The target is the beta subunit of beta-galactosidase from Enterococcus.

Target sequence: MIYDTFENVQKYLGIHPNLDRAIAFIQQTDLKQLPLGVTEIEGQEVYVNIMEANLNPADAIQFEYHKKYVDIQFDLIGEEQVAIGFIEKSETNHYEEKSDFGTIECEKEIIVPLGENRFIICFTEEKHKPGIQSDQHHFVKKGVIKVRTKP

Starting minibinder sequence: SKEMYREIREKMQALSAIIIKLIEKTKDKELRKKLFFLYFKLRALEHYFPMEIAENPDDDDEEFYKEIKEILKELFEIAEELGELIQ

Predicted complex (target, then binder):
């Protein structure tokens, strides 16, 4: 899992060819000008989804994870909190293959602010809970770049 | 179609708000478990929907949009039933 500012994004080149495509797109594109919905960067291998979302209390939502796609998450307007989860409760696991989406409860967590100048890269199997509210922020415009690293 | 995508997005957001509000209102372990499973089904749909749209942007997507709308309708009905159990 990588948590950094956009000015440092080039430091993460060389991990995977599709991640390099995503980083190049970030460096060459004004992300705030992207339309709501999906924009393809490299077909289904790399794409970005821009959305507007309400933020929620941490205990009303669940940790999520993916098996095929890496996430690059960032905020365009506002500031969401993101929890990083540890010590999974395996009996609470749900996963749907066609969606590449799972949820699971975690016993331990670290919470970090995202906001307009930062990103988080969640690799496959890494448990993350985005969309958490704070006293000052209950709404975001955000983006998620999906980066396929597994067949 | 862009209008159909927006309509489905709005319905998913409305359903998300309902499910999360129900989770906030209940302390019963068994009801919370059912609500979190419904949350999982919705979130899975939200991940599937954008990915499928990116793959099939053509006008022949009407059958796909119909399937998504039917799934959302079922999820709304389940959310309403659980809302009645909490009251």
């Amino acid at each position: 899992m990588i948590y950094d500012t956009f000015e440092n994004v080039q430091k993460y080149l060389g991990i995977h060819p599709n991640l390099d495509r995503a980083i190049a797109f970030i460096q060459q594109t004004d992300l705030k000008q992207l339309p709501l919905g999906v924009t393809e960067i490299e077909g289904q291998e790399v794409y970005v989804n821009i959305m507007e979302a309400n933020l929620n209390p941490a205990d009303a939502i669940q940790f999520e994870y993916h098996k095929k796609y890496v996430d690059i998450q960032f905020d365009l307007i506002g500031e969401e909190q993101v929890a990083i989860g540890f010590i999974e409760k395996s009996e609470t696991n749900h996963y749907e293959e066609k969606s590449d989406f799972g949820t699971i409860e975690c016993e331990k967590e670290i919470i970090v602010p995202l906001g307009e100048n930062r990103f988080i890269i969640c690799f496959t199997e890494e448990k993350h809970k985005p969309g958490i509210q704070s006293d000052q922020h209950h709404f975001v415009k955000k983006g998620v770049i999906k980066v396929r690293t597994k067949p | 179609s862009k209008e159909m995508y927006r309509e489905i997005r709005e319905k998913m957001q409305a359903l998300s708000a309902i499910i999360i509000k129900l989770i906030e209102k209940t302390k019963d372990k068994e009801l919370r478990k059912k609500l979190f499973f419904l949350y999982f089904k919705l979130r899975a749909l939200e991940h599937y929907f954008p990915m499928e749209i990116a793959e099939n942007p053509d006008d022949d997507d009407e059958e796909f949009y119909k399937e998504i709308k039917e799934i959302l309708k079922e999820l709304f009905e389940i959310a309403e039933e659980l809302g009645e159990l909490i009251q």

Every structure and every effect on binding described here comes from computation, and none has been measured.

We begin with F36Y/R43I/Y48H, all on the binder's second helix. In the starting design, our first template, Phe36 rests against the target's Ala60, Ile61 and Gln62. Arg43 forms a salt bridge with target Glu64 and touches Phe101, while Tyr48 lies against target Lys98 and Ser99. The variant is predicted to destabilize the complex severely, and we keep the template. No reliable bound arrangement emerges, so we cannot assign blame, although isoleucine could not preserve the salt bridge.

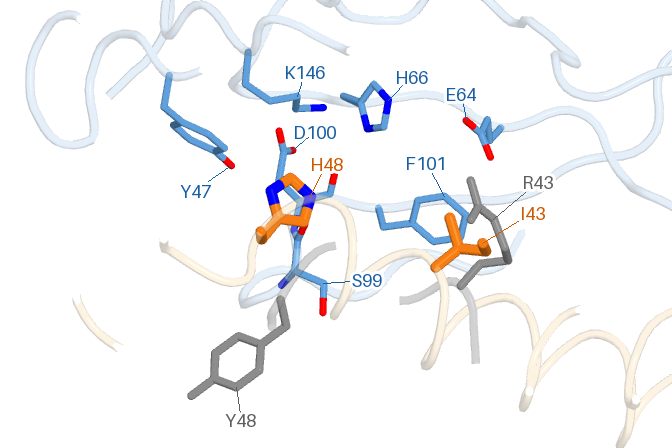
Y48H and R43I are overlaid on the template's pose near target Glu64, Ser99 and Phe101, with old side chains gray, new ones orange and target residues blue. In every panel, a dashed line is a polar contact in that particular model; some don't hold up in repeat predictions, and the text doesn't count them.

P50T replaces a second-helix proline that only grazes the target's Val38 and Asn49. This is predicted to boost binding, and the variant becomes the template. Binder Thr50 and Ile53 both settle against Val38, and binder Glu55 gains a hydrogen bond to target Gln44, although binder Met51 leaves target Tyr47 and Tyr69. Proline interrupts helical hydrogen bonding, so removing it may let this stretch sit better against the target.

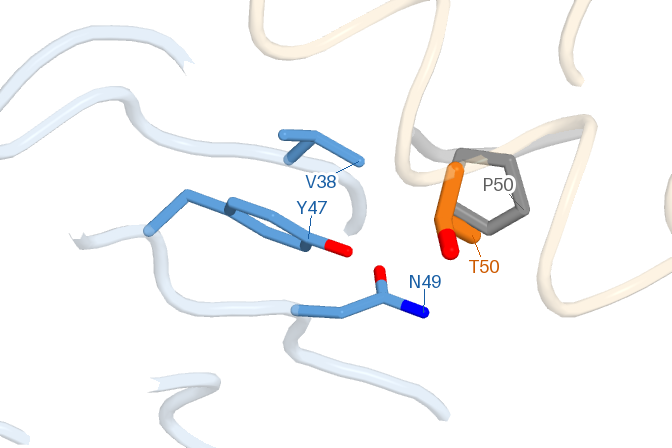
P50T is shown with target Val38, Tyr47 and Asn49.

With Thr50 in place, K2R alters a first-helix lysine that has no lasting contact with the target. Predicted binding is essentially unchanged, so Lys2 stays. The arginine hydrogen-bonds to the backbone of target Leu36 and Val38, while the bond from binder Glu55 to target Gln44 disappears. These changes may cancel, or such bonds may be worth little where water competes for them.

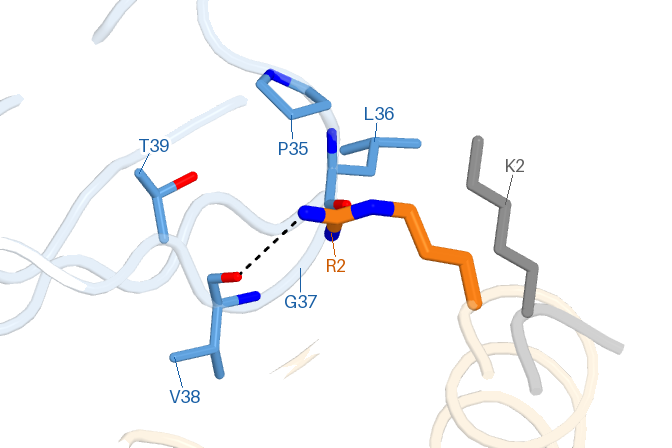
K2R appears beside the target stretch from Pro35 to Thr39.

F36L returns to the binder phenylalanine that lies against target Ala60, Ile61 and Gln62. The result is a large predicted loss, and we discard it. Leucine finds no stable contact, the binder shifts, and its Tyr39 and Phe40 lose touch with target Gln62 and Glu96, respectively. Hydrophobicity alone seems insufficient here: the reach and flat face of an aromatic ring probably help seat the helix.

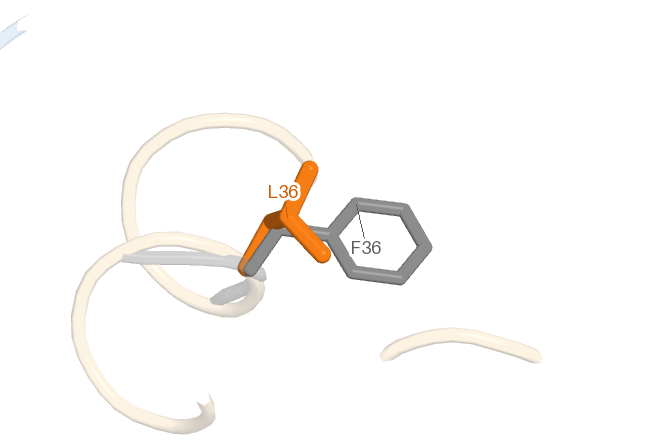
F36L is shown with the template overlaid on the new pose and no target residue near enough to draw.

One helical turn along, F40L changes a ring nestled among the target's His94, Tyr95, Glu96, Phe101 and Thr103. The mutation is predicted to diminish binding and is not kept. Leucine still reaches His94, Phe101 and Thr103 but misses Tyr95 and Glu96. Contacts elsewhere also rearrange, but the simplest reading is that the smaller side chain covers this patch less completely.

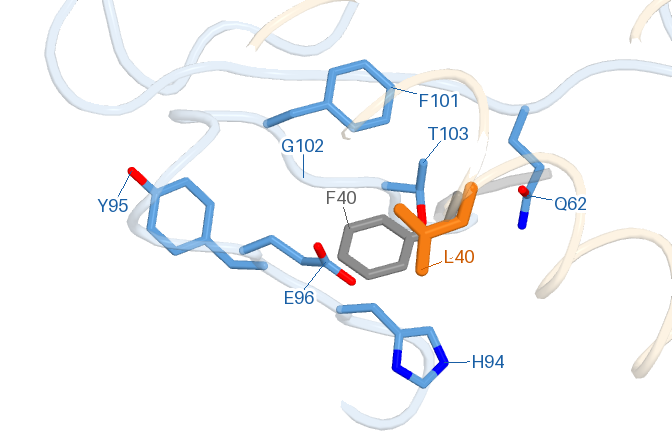
F40L is drawn among target residues including His94, Tyr95, Glu96, Phe101 and Thr103.

Y48D/T50V/E55D changes three second-helix residues: Tyr48, which touches target Lys98 and Ser99; Thr50, which touches target Val38; and Glu55, which hydrogen-bonds to target Gln44. Together they are predicted to diminish binding sharply, so the template stands. Asp48 makes a salt bridge with Lys98, but Val50 moves to target Asn49, Asp55 loses Gln44, and binder His47 leaves target His66. The new charge pair apparently cannot offset the rest, though no single mutation can be blamed.

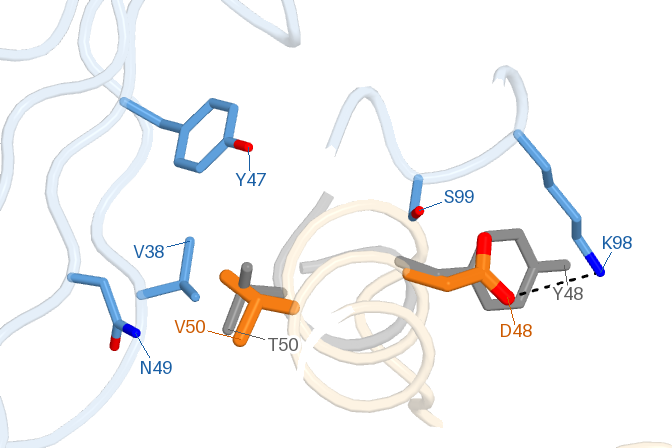
Y48D and T50V appear with target Val38, Tyr47, Asn49, Lys98 and Ser99.

Next comes Y5L/A54N/E55Y. Tyr5, on the first helix, lies against target Gly37 and hydrogen-bonds to Asn49; Ala54 touches target Tyr47, and Glu55 bonds to target Gln44. The predicted loss is large, and none is retained. Asn54 reaches target Val38, Glu40 and the Gly43 backbone, and Tyr55 touches Gln44, but Leu5 has no stable partner. Binder Gln13, His47 and Thr50 also lose contacts, suggesting a disturbance that spreads beyond the mutated sites.

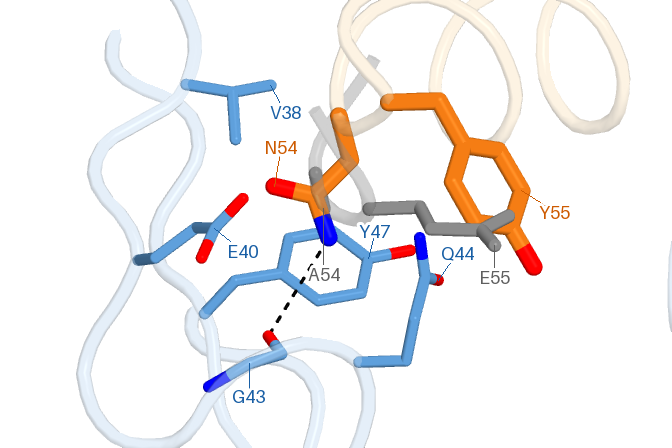
A54N and E55Y are shown with target Val38, Glu40, Gly43, Gln44 and Tyr47.

E52R reverses the charge of a second-helix residue that just brushes target Gln44. Predicted binding holds level, and we keep the glutamate. Arginine finds no regular partner, and binder Met51 and Glu55 lose their hydrogen bonds to Gln44. Those bonds therefore seem to contribute little.

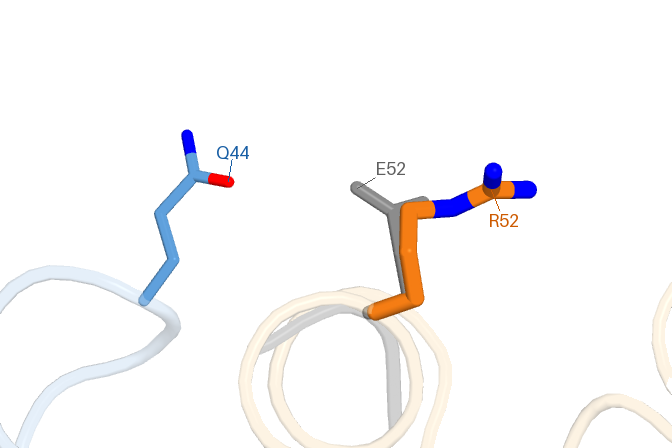
E52R is drawn alongside target Gln44.

A44G removes a second-helix methyl group, at a residue that touches target Glu96 and Phe101 and bonds through its backbone to target Ser99. The prediction shows no clear gain or loss, so alanine remains. Glycine gives up the packing but keeps the hydrogen bond, which needs no side chain. Close backbone approach may be what matters here.

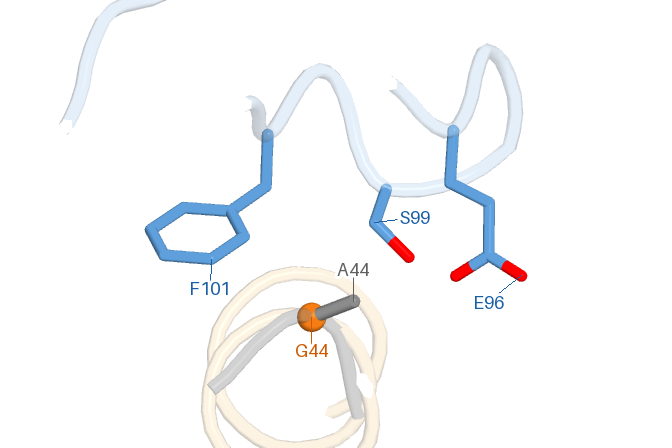
A44G appears with target Glu96, Ser99 and Phe101.

F40L/T50V/E55V alters the binder's ring on the patch around target His94 and Phe101, its threonine on target Val38 and its glutamate on target Gln44. This combination is predicted to destabilize the complex greatly and is dropped. Leu40 again misses target Tyr95 and Glu96, Val50 again moves to target Asn49, and Val55 touches Gln44 without a hydrogen bond. Since F40L alone costs less, one or both of its companions probably add to the damage.

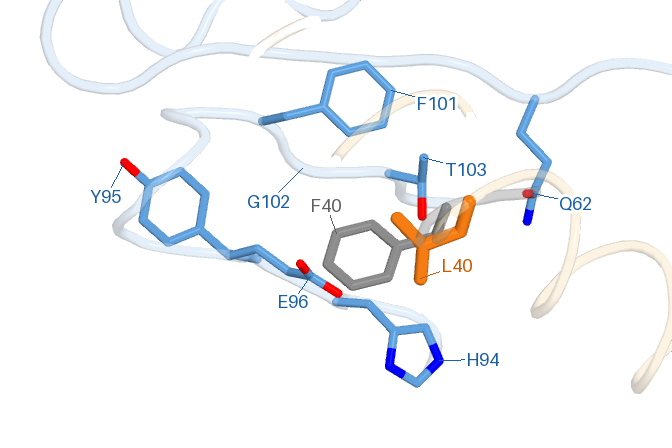
F40L is shown with target Gln62, His94, Phe101 and their neighbors.

On the third helix, I78V shortens a residue with no sustained target contact. The effect is predicted to be neutral, and the template is unchanged. Valine makes no contact either, as we might expect of a conservative change away from the interface.

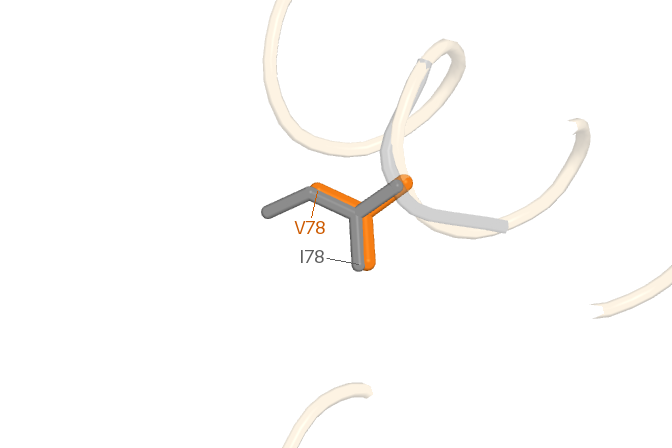
I78V is shown with no target residue close enough to draw.

Now consider I20Q/Y48F/E52L. Ile20, on the first helix, touches target Asn56 and Ile61; Tyr48 rests on target Lys98 and Ser99; and Glu52 skims target Gln44. Predicted binding scarcely moves, so we do not adopt them. Gln20 keeps only Asn56, Phe48 keeps both partners, and Leu52 remains peripheral, while binder Arg32 gains a hydrogen bond to the target's Asp59 backbone. The Tyr48 hydroxyl looks dispensable, although compensation could hide a cost.

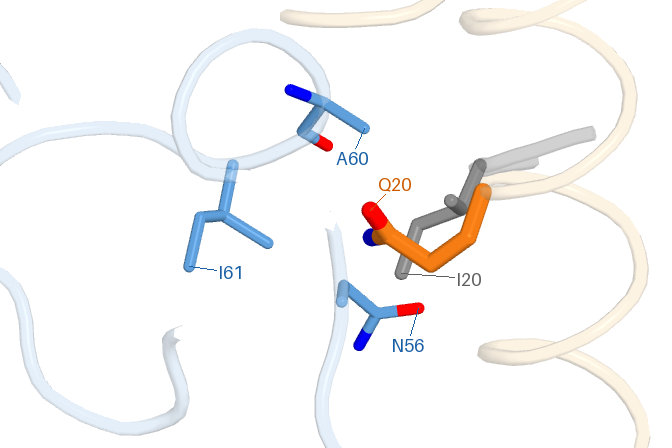
I20Q appears beside target Asn56, Ala60 and Ile61.

E24Q/F36Y/E55D changes a first-helix glutamate touching target Pro57, the ring on target Ala60 through Gln62, and the glutamate bonded to target Gln44. The complex is predicted to be about as stable as before, and the template stays. Gln24 touches Ala60 and Asp55 touches Gln44. Tyr36 rests on Gln62 and hydrogen-bonds to the target's Asp59 backbone. This fits a preference for an aromatic ring at position 36 and suggests that F36Y alone does not explain the first variant's loss.

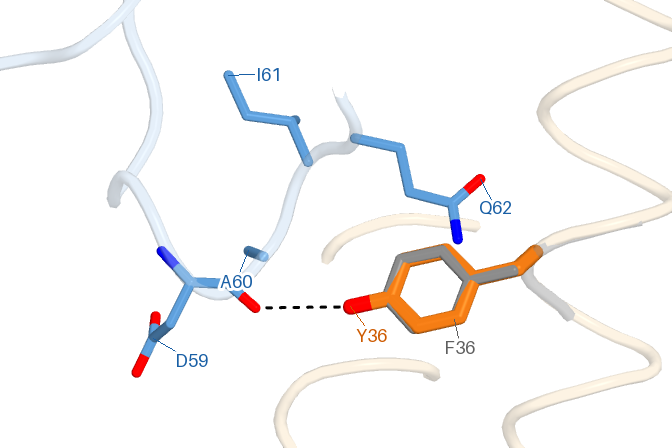
F36Y is drawn with target Asp59, Ala60, Ile61 and Gln62.

L45F enlarges a second-helix leucine that has only glancing contact with target Ser99. Here we get a predicted loss, and leucine stays. Phenylalanine engages Ser99 no more closely. Binder Thr50 slips from target Val38 to Asn49, which may matter, but the contacts at position 45 do not explain the result.

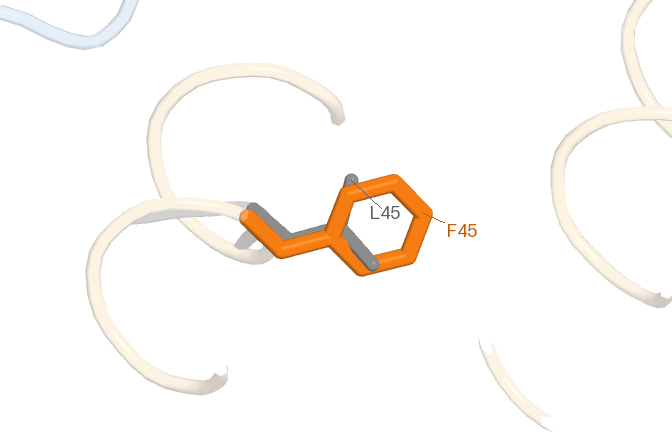
L45F is shown with no target residue within drawing range.

In Q13R/A44I/A54L, the first mutation replaces a first-helix glutamine that hydrogen-bonds to the backbone of target Glu52. The others replace Ala44, close against target Glu96, Ser99 and Phe101, and Ala54, against target Tyr47. The variant is predicted to diminish binding drastically and is set aside. It yields no dependable bound structure. Crowding at the former alanines is plausible, but we cannot separate that from the arginine's effect.

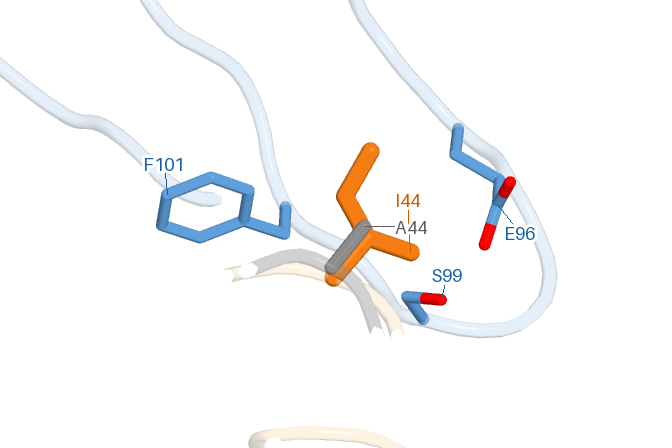
A44I is overlaid on the template's pose beside target Glu96, Ser99 and Phe101.

F40W puts a larger ring where phenylalanine meets target His94, Tyr95, Glu96, Phe101 and Thr103. This is predicted to destabilize the complex, so Phe40 remains. Tryptophan keeps all those partners and adds target Gly102. However, binder Lys41 loses its salt bridge to Glu96, binder Ala44 leaves that same residue, and binder Tyr39 leaves target Gln62. The extra bulk may come at its neighbors' expense; with leucine also worse, the patch seems sized for phenylalanine.

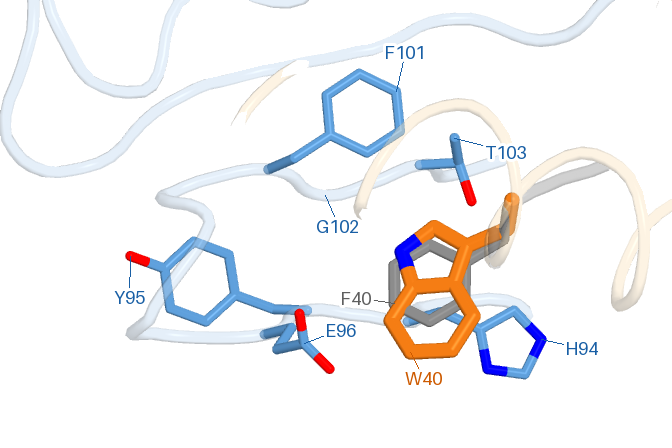
F40W appears with target His94 through Glu96 and Phe101 through Thr103.

F40G/T50S/E55Y removes that same ring, trims the threonine on target Val38 and replaces the glutamate bonded to target Gln44. A steep predicted loss follows, and we keep the template. Gly40 now only brushes target Met1 and Ile2, Ser50 has no stable contact, and Tyr55 touches target Pro151. These partners lie outside the original site. Losing the ring plausibly helps dislodge the binder, though this variant does not isolate it.

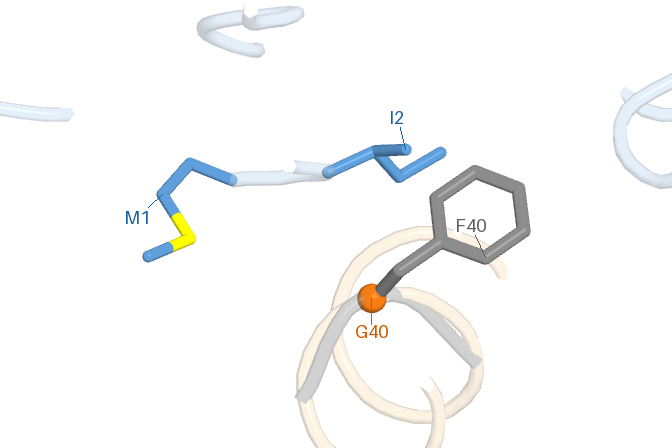
F40G is shown near target Met1 and Ile2, with the template overlaid on the new pose.

E24K/Y39Q/L45Q changes Glu24, which touches target Pro57; Tyr39, a second-helix residue against target Ile61 and Gln62; and Leu45, which grazes target Ser99. The variant is predicted to stabilize the complex and becomes the template. Gln39 hydrogen-bonds to Gln62 and to the target's Ala60 backbone, and binder Phe36 gains a backbone hydrogen bond to Gln62, although binder Phe40 leaves target Glu96. Lys24 and Gln45 hardly engage the target. The Gln39 amide, able to both donate and accept hydrogen bonds, suits this polar spot, but the predicted gain belongs to the three mutations together.

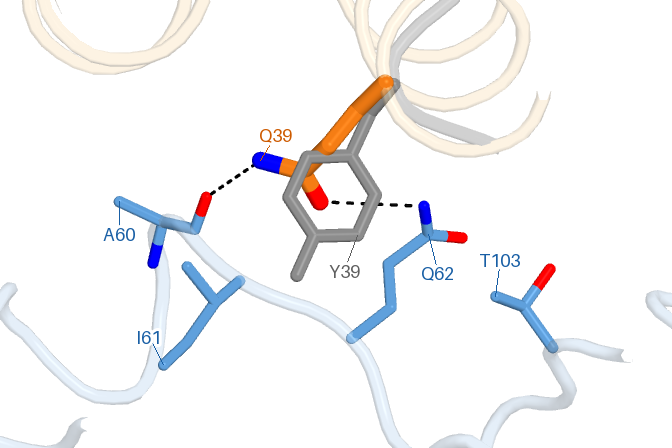
Y39Q is drawn with target Ala60, Ile61, Gln62 and Thr103.

The best design overall therefore carries E24K/Y39Q/L45Q/P50T, with a confidently modelled interface and a large predicted gain over the start.

Final sequence: SKEMYREIREKMQALSAIIIKLIKKTKDKELRKKLFFLQFKLRAQEHYFTMEIAENPDDDDEEFYKEIKEILKELFEIAEELGELIQ

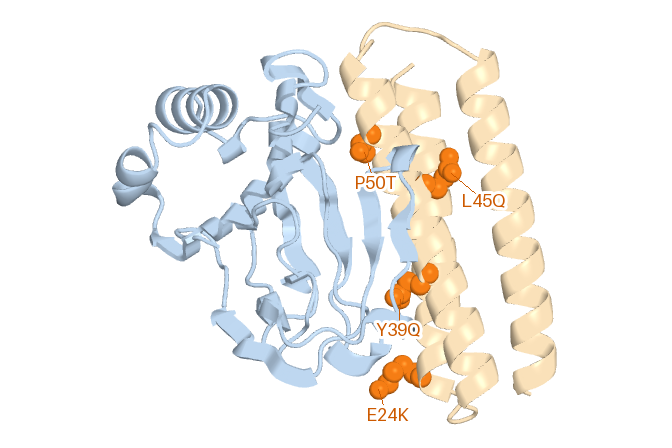
The whole final complex shows the target in pale blue and the binder in pale orange, with side chains that differ from the start as orange spheres.

So what does this target want? The predictions favor an interface carried mainly by the binder's second helix, with two aromatic anchors. Position 36 needs a ring against the target's Ala60 to Gln62 stretch, and tyrosine appears tolerable there. Position 40 prefers phenylalanine against target His94, Tyr95, Phe101 and Thr103. Further along, threonine is favored over proline at position 50, beside target Val38. A hydrogen-bonding glutamine at 39 is also favored, at least in the company of Lys24 and Gln45.

Around these, the best design retains binder Tyr5 and Gln13 as hydrogen-bond partners, Arg43 paired with target Glu64, His47 against target His66 and Phe101, a ring at 48, and small residues at 44 and 54. Support for these is less direct, since it comes mostly from combined mutations and His47 is never varied.

The predictions argue against leucine at 36, shrinking or enlarging Phe40, and phenylalanine at 45, and more tentatively against bulk at 44 and 54. They also favor judging the interface as a whole, because a new salt bridge or a broader contact can accompany a predicted loss when neighboring residues give up their hold.